Sequential Replacements in a Minibinder Directed at a Nitrospirales VapC Family Toxin

Target, a type II toxin-antitoxin system VapC family toxin from Nitrospirales (possibly one domain of it): MIKEGWLAVVQPPHWLAEVAAVIARLDPGRARRAVSLLDALELPVITDSEVYQKACDLSASLAPHVFDTLYHAVALYEPGTVLITADERYYRQAHTIGRIVRLHDFVPSAR
Starting minibinder, 76 residues: MKKKKKKENEEFLRFLLKLADHRFIALVVKEPEKSNEKSSAFVMVIILLARFKETGNESYFRLALALWERLEEEFQ

Backbone model:
Amino acid sequence: MIKEGWLAVVQPPHWLAEVAAVIARLDPGRARRAVSLLDALELPVITDSEVYQKACDLSASLAPHVFDTLYHAVALYEPGTVLITADERYYRQAHTIGRIVRLHDFVPSAR
Amino acid sequence: MKKKKKKENEEFLRFLLKLADHRFIALVVKEPEKSNEKSSAFVMVIILLARFKETGNESYFRLALALWERLEEEFQ
């Protein structure tokens, strides 16, 4: 049973730009509409410099580029959050740090 | 009945399936202090698409499509 309104999403500052870059490369004919729909979700963005600093620390210790580690940095910065990711390589490198779950393993709260 | 809108939504969801392995399918989630139907619906669409990709069960795709259609109506 799906509980309405049970999840909030918060993102790093470049999340939409990353999606736009991918869409523009893979399917340029859909990019404008796809970005418009995703922007209409109005997902909050965290811009604190501490998030950027953490993202740099993760990149230095684990090797992935900062664009990848920014998502995990947001999760580590914002209380009560977890990163849901489809990036299997990043997950394998970073899962012991915590606050990260694979998209395939994520189970919505079953209250 | 307008088949064109439904076909456009199906094409969009199949495009999201193509993007499932890219880093933009990286969502930082938490339990909200208040109800957040847009975020919840979007996360559920993504989860259902992942389940369809994993299992091949078309029912997951059809649920994702129905949920996305309801979400899109709220944008209008």

VapC toxins are typically ribonucleases held in check by a partner antitoxin. All structures and all effects on binding described here were computed with a structure prediction model, and none was measured.

The modelled site on the target combined a greasy helical surface (V19, V22, I23, L26, A34, L37, L38, L41), exposed strand edges (A8 to V10 and T81 to T85), and loops around W6 and F106. Charges bordered it: R30 and R33 on one side, E18, D68 and D87 on another. In the starting binder, helix 1 covered the first helical surface with F12, F15 and L19, strand 1 (from I25) paired with the target's strands, helix 2 lay over W6, L103, F106 and P108, and helix 3 added W68, L71 and F75 near L37 and L41.

1. My guess, from the prediction, is that P32Y with R51L weakened binding greatly; the parent sequence was kept. P32, in the loop after strand 1, had rested on W6 and L7, and the side chain of R51, in helix 2, had hydrogen-bonded to the backbone of F106. Leucine cannot make such a bond, which may have contributed, but the mutant's pose was too uncertain to show its contacts or separate the two replacements.

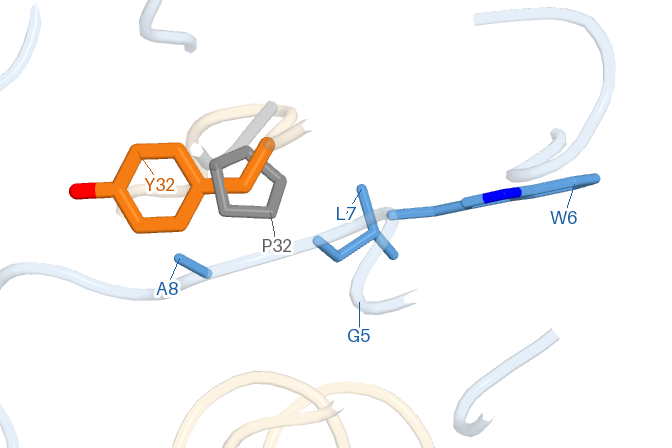
Close-up of P32Y, with the old side chain in gray, the new one in orange and target residues G5, W6, L7 and A8 in blue. Each close-up shows one of several predicted models, with close polar atoms joined by dashes; only those that persist from model to model count as bonds in the text.

2. Judged against the parent sequence, the mutant carrying L27M, E31Q and M44I had a predicted hold that was neither clearly firmer nor looser, and it was not carried forward. M27, in strand 1, kept the backbone pairing with the target's I84. Q31, in the following loop, grazed W6 much as E31 had. In helix 2, M44 had covered W6 and P108, whereas I44 lay on I2. The retained strand pairing may explain the small net effect.

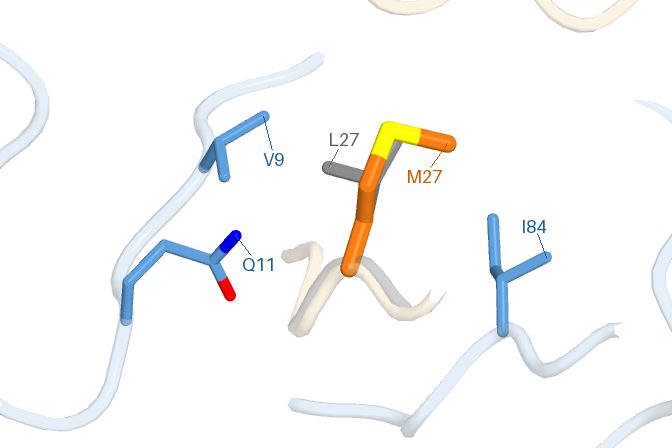
Close-up of L27M beside target residues V9, Q11 and I84.

3. Note on I25K with F75I: predicted binding went up, and this mutant became the parent sequence. I25, at the start of strand 1, had offered only backbone pairing with A86. K25 formed salt bridges with the target's E18, D68 and D87 and lay against Y71, while its backbone bonded to Q11. In helix 3, I75 kept A40 and L41 but lost L37. A positive charge plausibly suits this acidic pocket, though the two replacements were not tested apart.

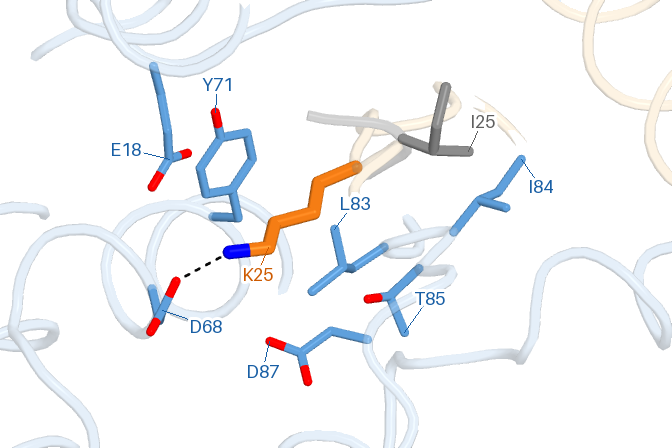
Close-up of I25K beside target residues E18, D68, Y71, L83, I84, T85 and D87.

4. The combined change R14F, S39R and V43I seemed to hurt predicted binding, so the parent sequence stood. Position 14, in helix 1, had no steady target contact before or after. In helix 2, the side chain of S39 had bonded to the backbone of V9; R39 reached instead to the backbone of L41 and E42 and lay on L43 and P44. I43 kept V9 and added L7. Arginine may simply be too large for the small polar niche at V9, but the replacements came together.

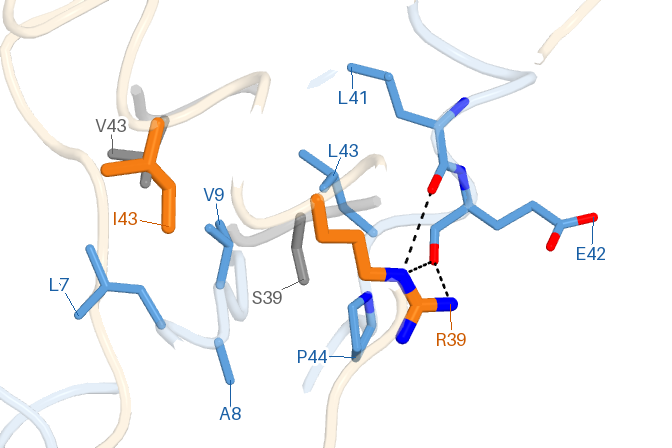
Close-up of S39R and V43I beside target residues L7, A8, V9, L41, E42, L43 and P44.

5. Affinity annotation (E11N with S39R): a large predicted decline from the parent sequence, which was retained. E11, in helix 1, had formed a salt bridge with the target's R30, and S39 had held the backbone of V9. Asparagine carries no charge and arginine is far bulkier than serine. No dependable pose emerged for the mutant, however, so the contacts cannot say which replacement was responsible.

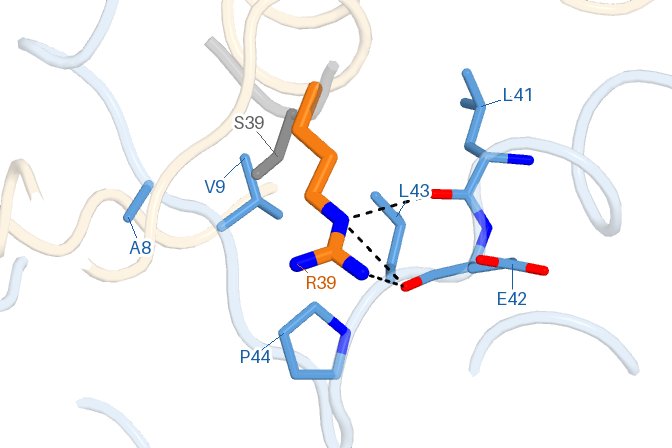
Close-up of S39R beside target residues A8, V9, L41, E42, L43 and P44.

6. What L27I, S40T and I47V together produced, where the target is concerned, was much tighter predicted binding, and the mutant became the parent sequence. In strand 1, I27 kept the pairing with V10 and the contacts with V74, A75 and L83, adding Y71 and T81. In helix 2, T40 kept the side-chain bond to the backbone of L7, gained one to W6, and touched G5 and W6. V47 still covered F106 and P108. Threonine's extra methyl beside a retained hydroxyl may have helped, but no single replacement can be credited.

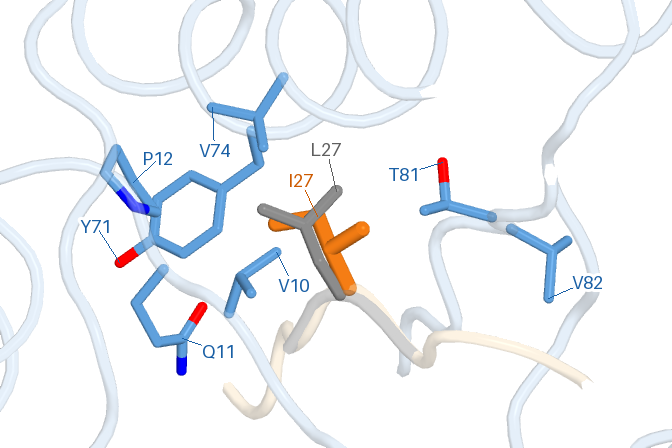
Close-up of L27I beside target residues V10, Q11, P12, Y71, V74, T81 and V82.

7. My guess, again from the prediction, is that F12L, K18V and F42V weakened binding greatly; the parent sequence was kept. In helix 1, F12 had covered A34, L37 and L38, but L12 reached only A34. In helix 2, F42 had touched L38 and L41, and V42 kept only L41. Position 18 brushed L26 either way. The likely reason is that smaller side chains left the target's greasy helices less covered, though the share of each replacement is unknown.

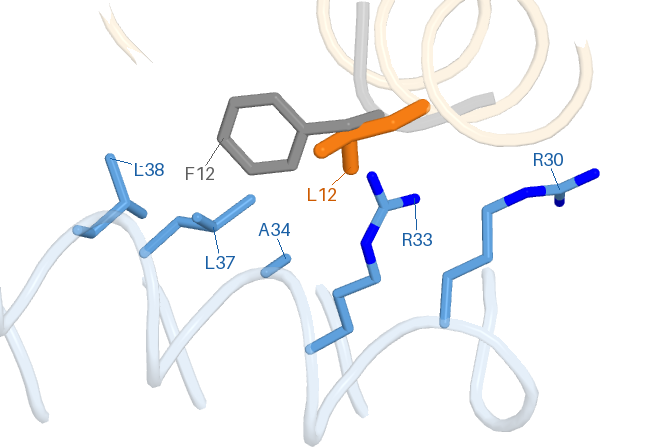
Close-up of F12L beside target residues R30, R33, A34, L37 and L38.

8. Judged against the parent sequence, the mutant with E11K, E37N and E54G showed a predicted hold neither clearly firmer nor looser, and was set aside. K11 put a like charge beside R30 where E11 had made a salt bridge. In helix 2, N37 bonded through its side chain to the backbone of G5, replacing E37's like charge near E4, while G54 lost the contact with H104. E8 shifted its salt bridge from R33 to R30, which may have offset the lost charge pairing.

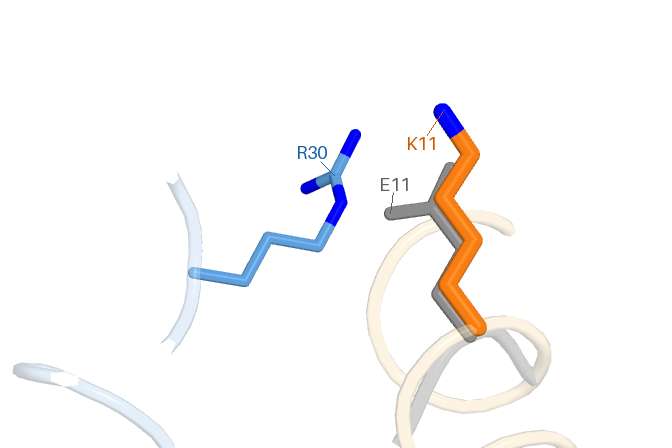
Close-up of E11K beside target residue R30.

9. Note on K5M with R51I: predicted binding went down sharply, and the parent sequence remained. K5, in helix 1, had sat near the like-charged R33, so its loss would not obviously harm. R51, in helix 2, had bonded through its side chain to the backbone of H104 and F106, which isoleucine cannot do. That loss is the likelier cause, as R51L had also appeared in a much weaker mutant, but no reliable pose was available to confirm it.

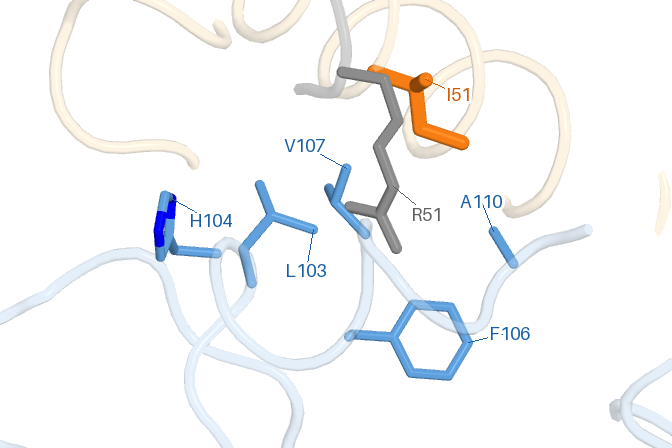
Close-up of R51I beside target residues L103, H104, F106, V107 and A110.

10. The F15V, A20I and V43I change seemed to help predicted binding, and this mutant became the parent sequence. In helix 1, V15 gave up V19 but kept I23 and added R30 and A34; I20 settled on L103, which A20 had only grazed. In helix 2, I43 kept L7 and added V9. K18 also gained a salt bridge with D27, while E11 lost its own with R30. Larger greasy side chains at 20 and 43 may have filled space better, although V43I had also been part of the weaker mutant 4.

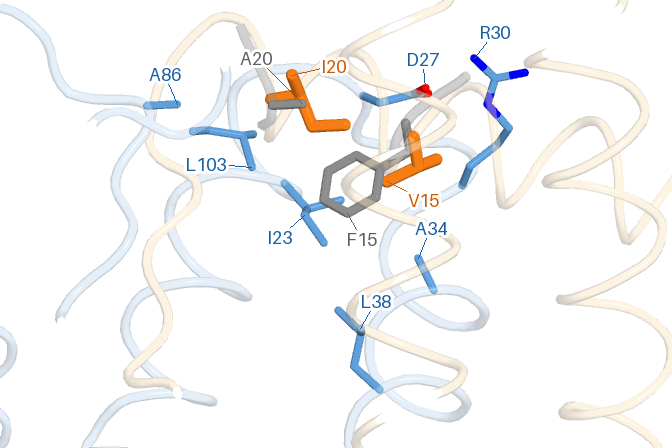
Close-up of F15V and A20I beside target residues I23, D27, R30, A34, L38, A86 and L103.

11. Affinity annotation (L19F, E54K and R70K): a predicted decline from the parent sequence, which was retained. In helix 1, L19 had covered V19, V22 and I23; F19 lost I23. K54, in helix 2, lost H104, and K70, in helix 3, lost a glancing touch on I2. The bulkier ring may have fitted the helical groove less well. The loss at H104 seems a weaker explanation, since E54G had been tolerated in mutant 8.

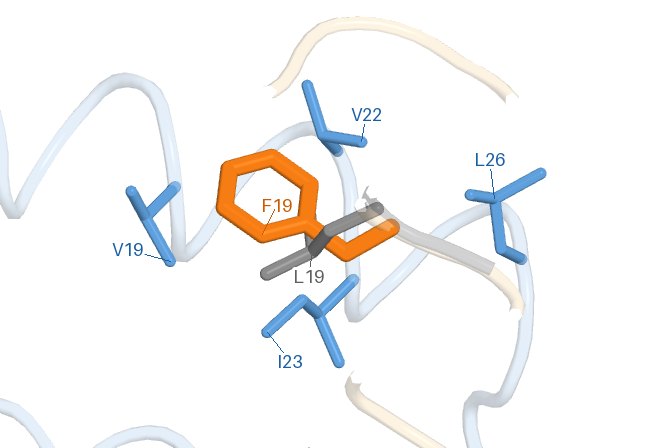
Close-up of L19F beside target residues V19, V22, I23 and L26.

12. What E8V, N36H and I46M together produced was nearly unaltered predicted binding, and the mutant was not adopted. V8, in helix 1, lost E8's salt bridge with R33. H36, in the loop before helix 2, gave up backbone pairing with L7 and lay on A8. M46, in helix 2, kept L103. E11 regained a salt bridge with R30, which may have compensated for the charge lost at position 8.

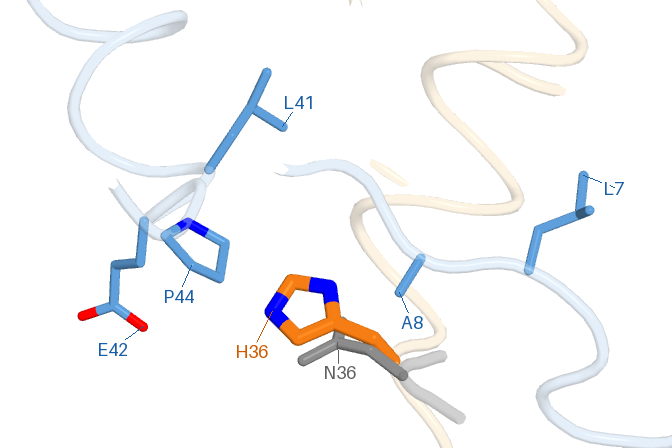
Close-up of N36H beside target residues L7, A8, L41, E42 and P44.

13. My guess, from the prediction, is that F12M, V29A and L71V left binding about unchanged; the parent sequence stood. M12 still covered A34, L37 and L38, unlike the leucine of mutant 7. In strand 1, A29 kept its backbone pairing with A8 and its contact with T81. V71, in helix 3, only skimmed L41. Methionine is probably long and greasy enough to do much of phenylalanine's work here.

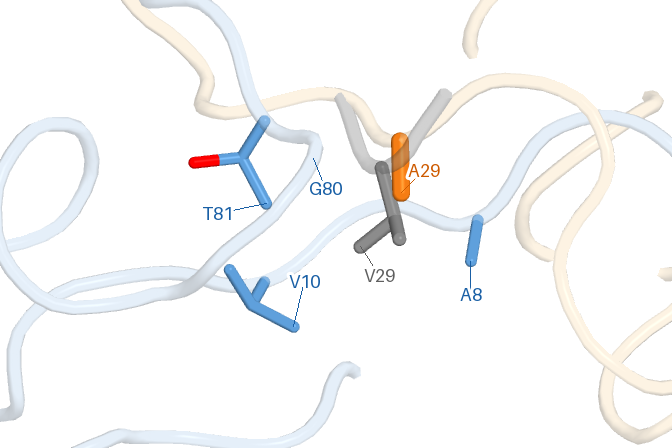
Close-up of V29A beside target residues A8, V10, G80 and T81.

14. Judged against the parent sequence, the mutant with E11N and N36D had a predicted hold neither clearly firmer nor looser, and was not carried forward. N11 hydrogen-bonded to R30 and stayed against it. D36 kept the backbone pairing with L7. The salt bridge to R33 passed from E8 to E72. An uncharged polar side chain apparently sufficed beside R30.

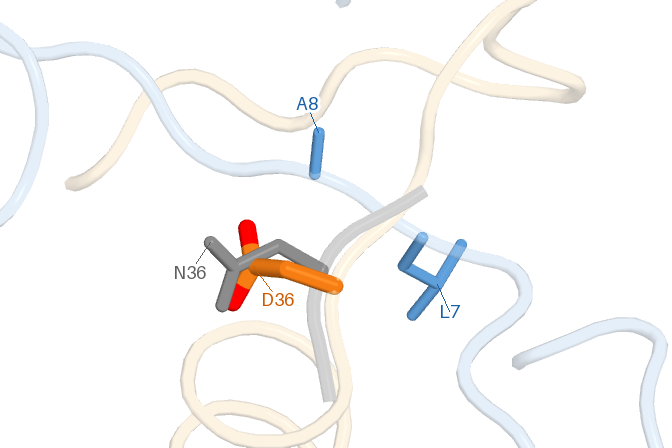
Close-up of N36D beside target residues L7 and A8.

15. Note on E11N with H22S: predicted binding stayed about put, and the parent sequence was kept. N11 again bonded to R30. H22, near the end of helix 1, had rested on L26; the smaller S22 left it and made only slight contact with A86 and D87. E72 gained a salt bridge with R33, which may have balanced the lost contact.

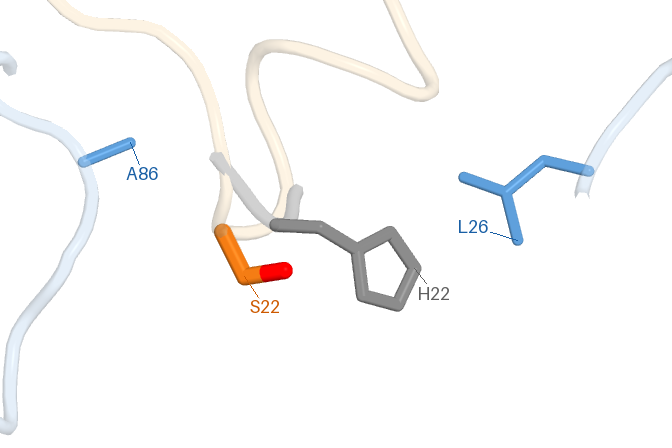
Close-up of H22S beside target residues L26 and A86.

16. The A26G, V28D and R51Y change seemed to do almost nothing to predicted binding, and the parent sequence remained. In strand 1, G26 exchanged backbone pairing with I84 for a backbone bond to Q11. V28 had paired with V82 and covered I84 and F106; D28 paired with V10 and lay on V10 and V74. The side chain of Y51 still bonded to the backbone of F106. Placing an acid beside greasy residues would normally be costly, and the contacts do not explain why it was not.

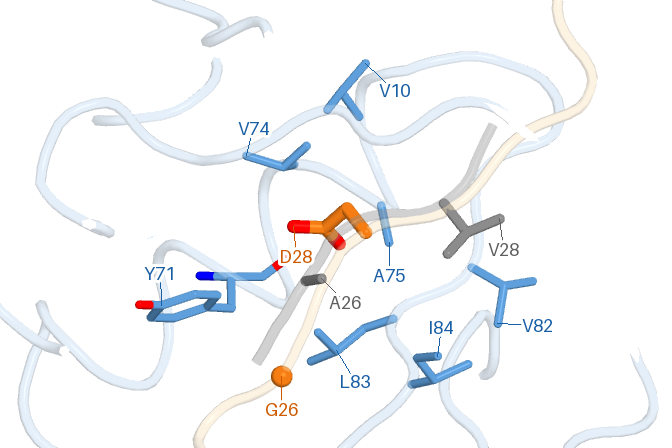
Close-up of V28D and A26G beside target residues V10, Y71, V74, A75, V82, L83 and I84, with the old binder laid onto the new pose.

The best sequence overall was mutant 10, predicted to bind far better than the starting minibinder: MKKKKKKENEEFLRVLLKLIDHRFKAIVVKEPEKSNEKSTAFIMVIVLLARFKETGNESYFRLALALWERLEEEIQ

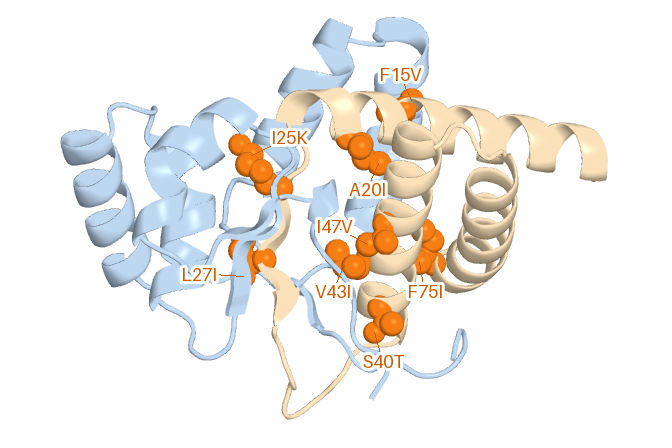
The whole final complex, with the target in pale blue, the binder in pale orange and the side chains that differ from the start as orange spheres.

Taken together, the predictions favored a binder that covers the target's greasy helices, pairs with its strand edges and answers its charges. In helix 1, position 12 called for a long, greasy side chain: phenylalanine and methionine covered A34, L37 and L38, whereas leucine fell short in a much weaker triple mutant. Leucine at 19 looked preferable to phenylalanine, again with doubt because other replacements accompanied it. In strand 1, backbone pairing recurred throughout, with lysine at 25 facing D68 and isoleucine at 27 among V10, V74 and L83. In helix 2, the predictions favored a small polar residue at 39, threonine at 40, greasy residues at 42, 43 and 47, and at 51 a side chain able to hydrogen-bond to the backbone of F106. Arginine at 39 and leucine or isoleucine at 51 are best avoided, since each appeared only in weaker mutants, though never alone. Positions 11, 22 and 36 tolerated change and offer room for other aims. Whether any of these sequences binds in reality remains unknown.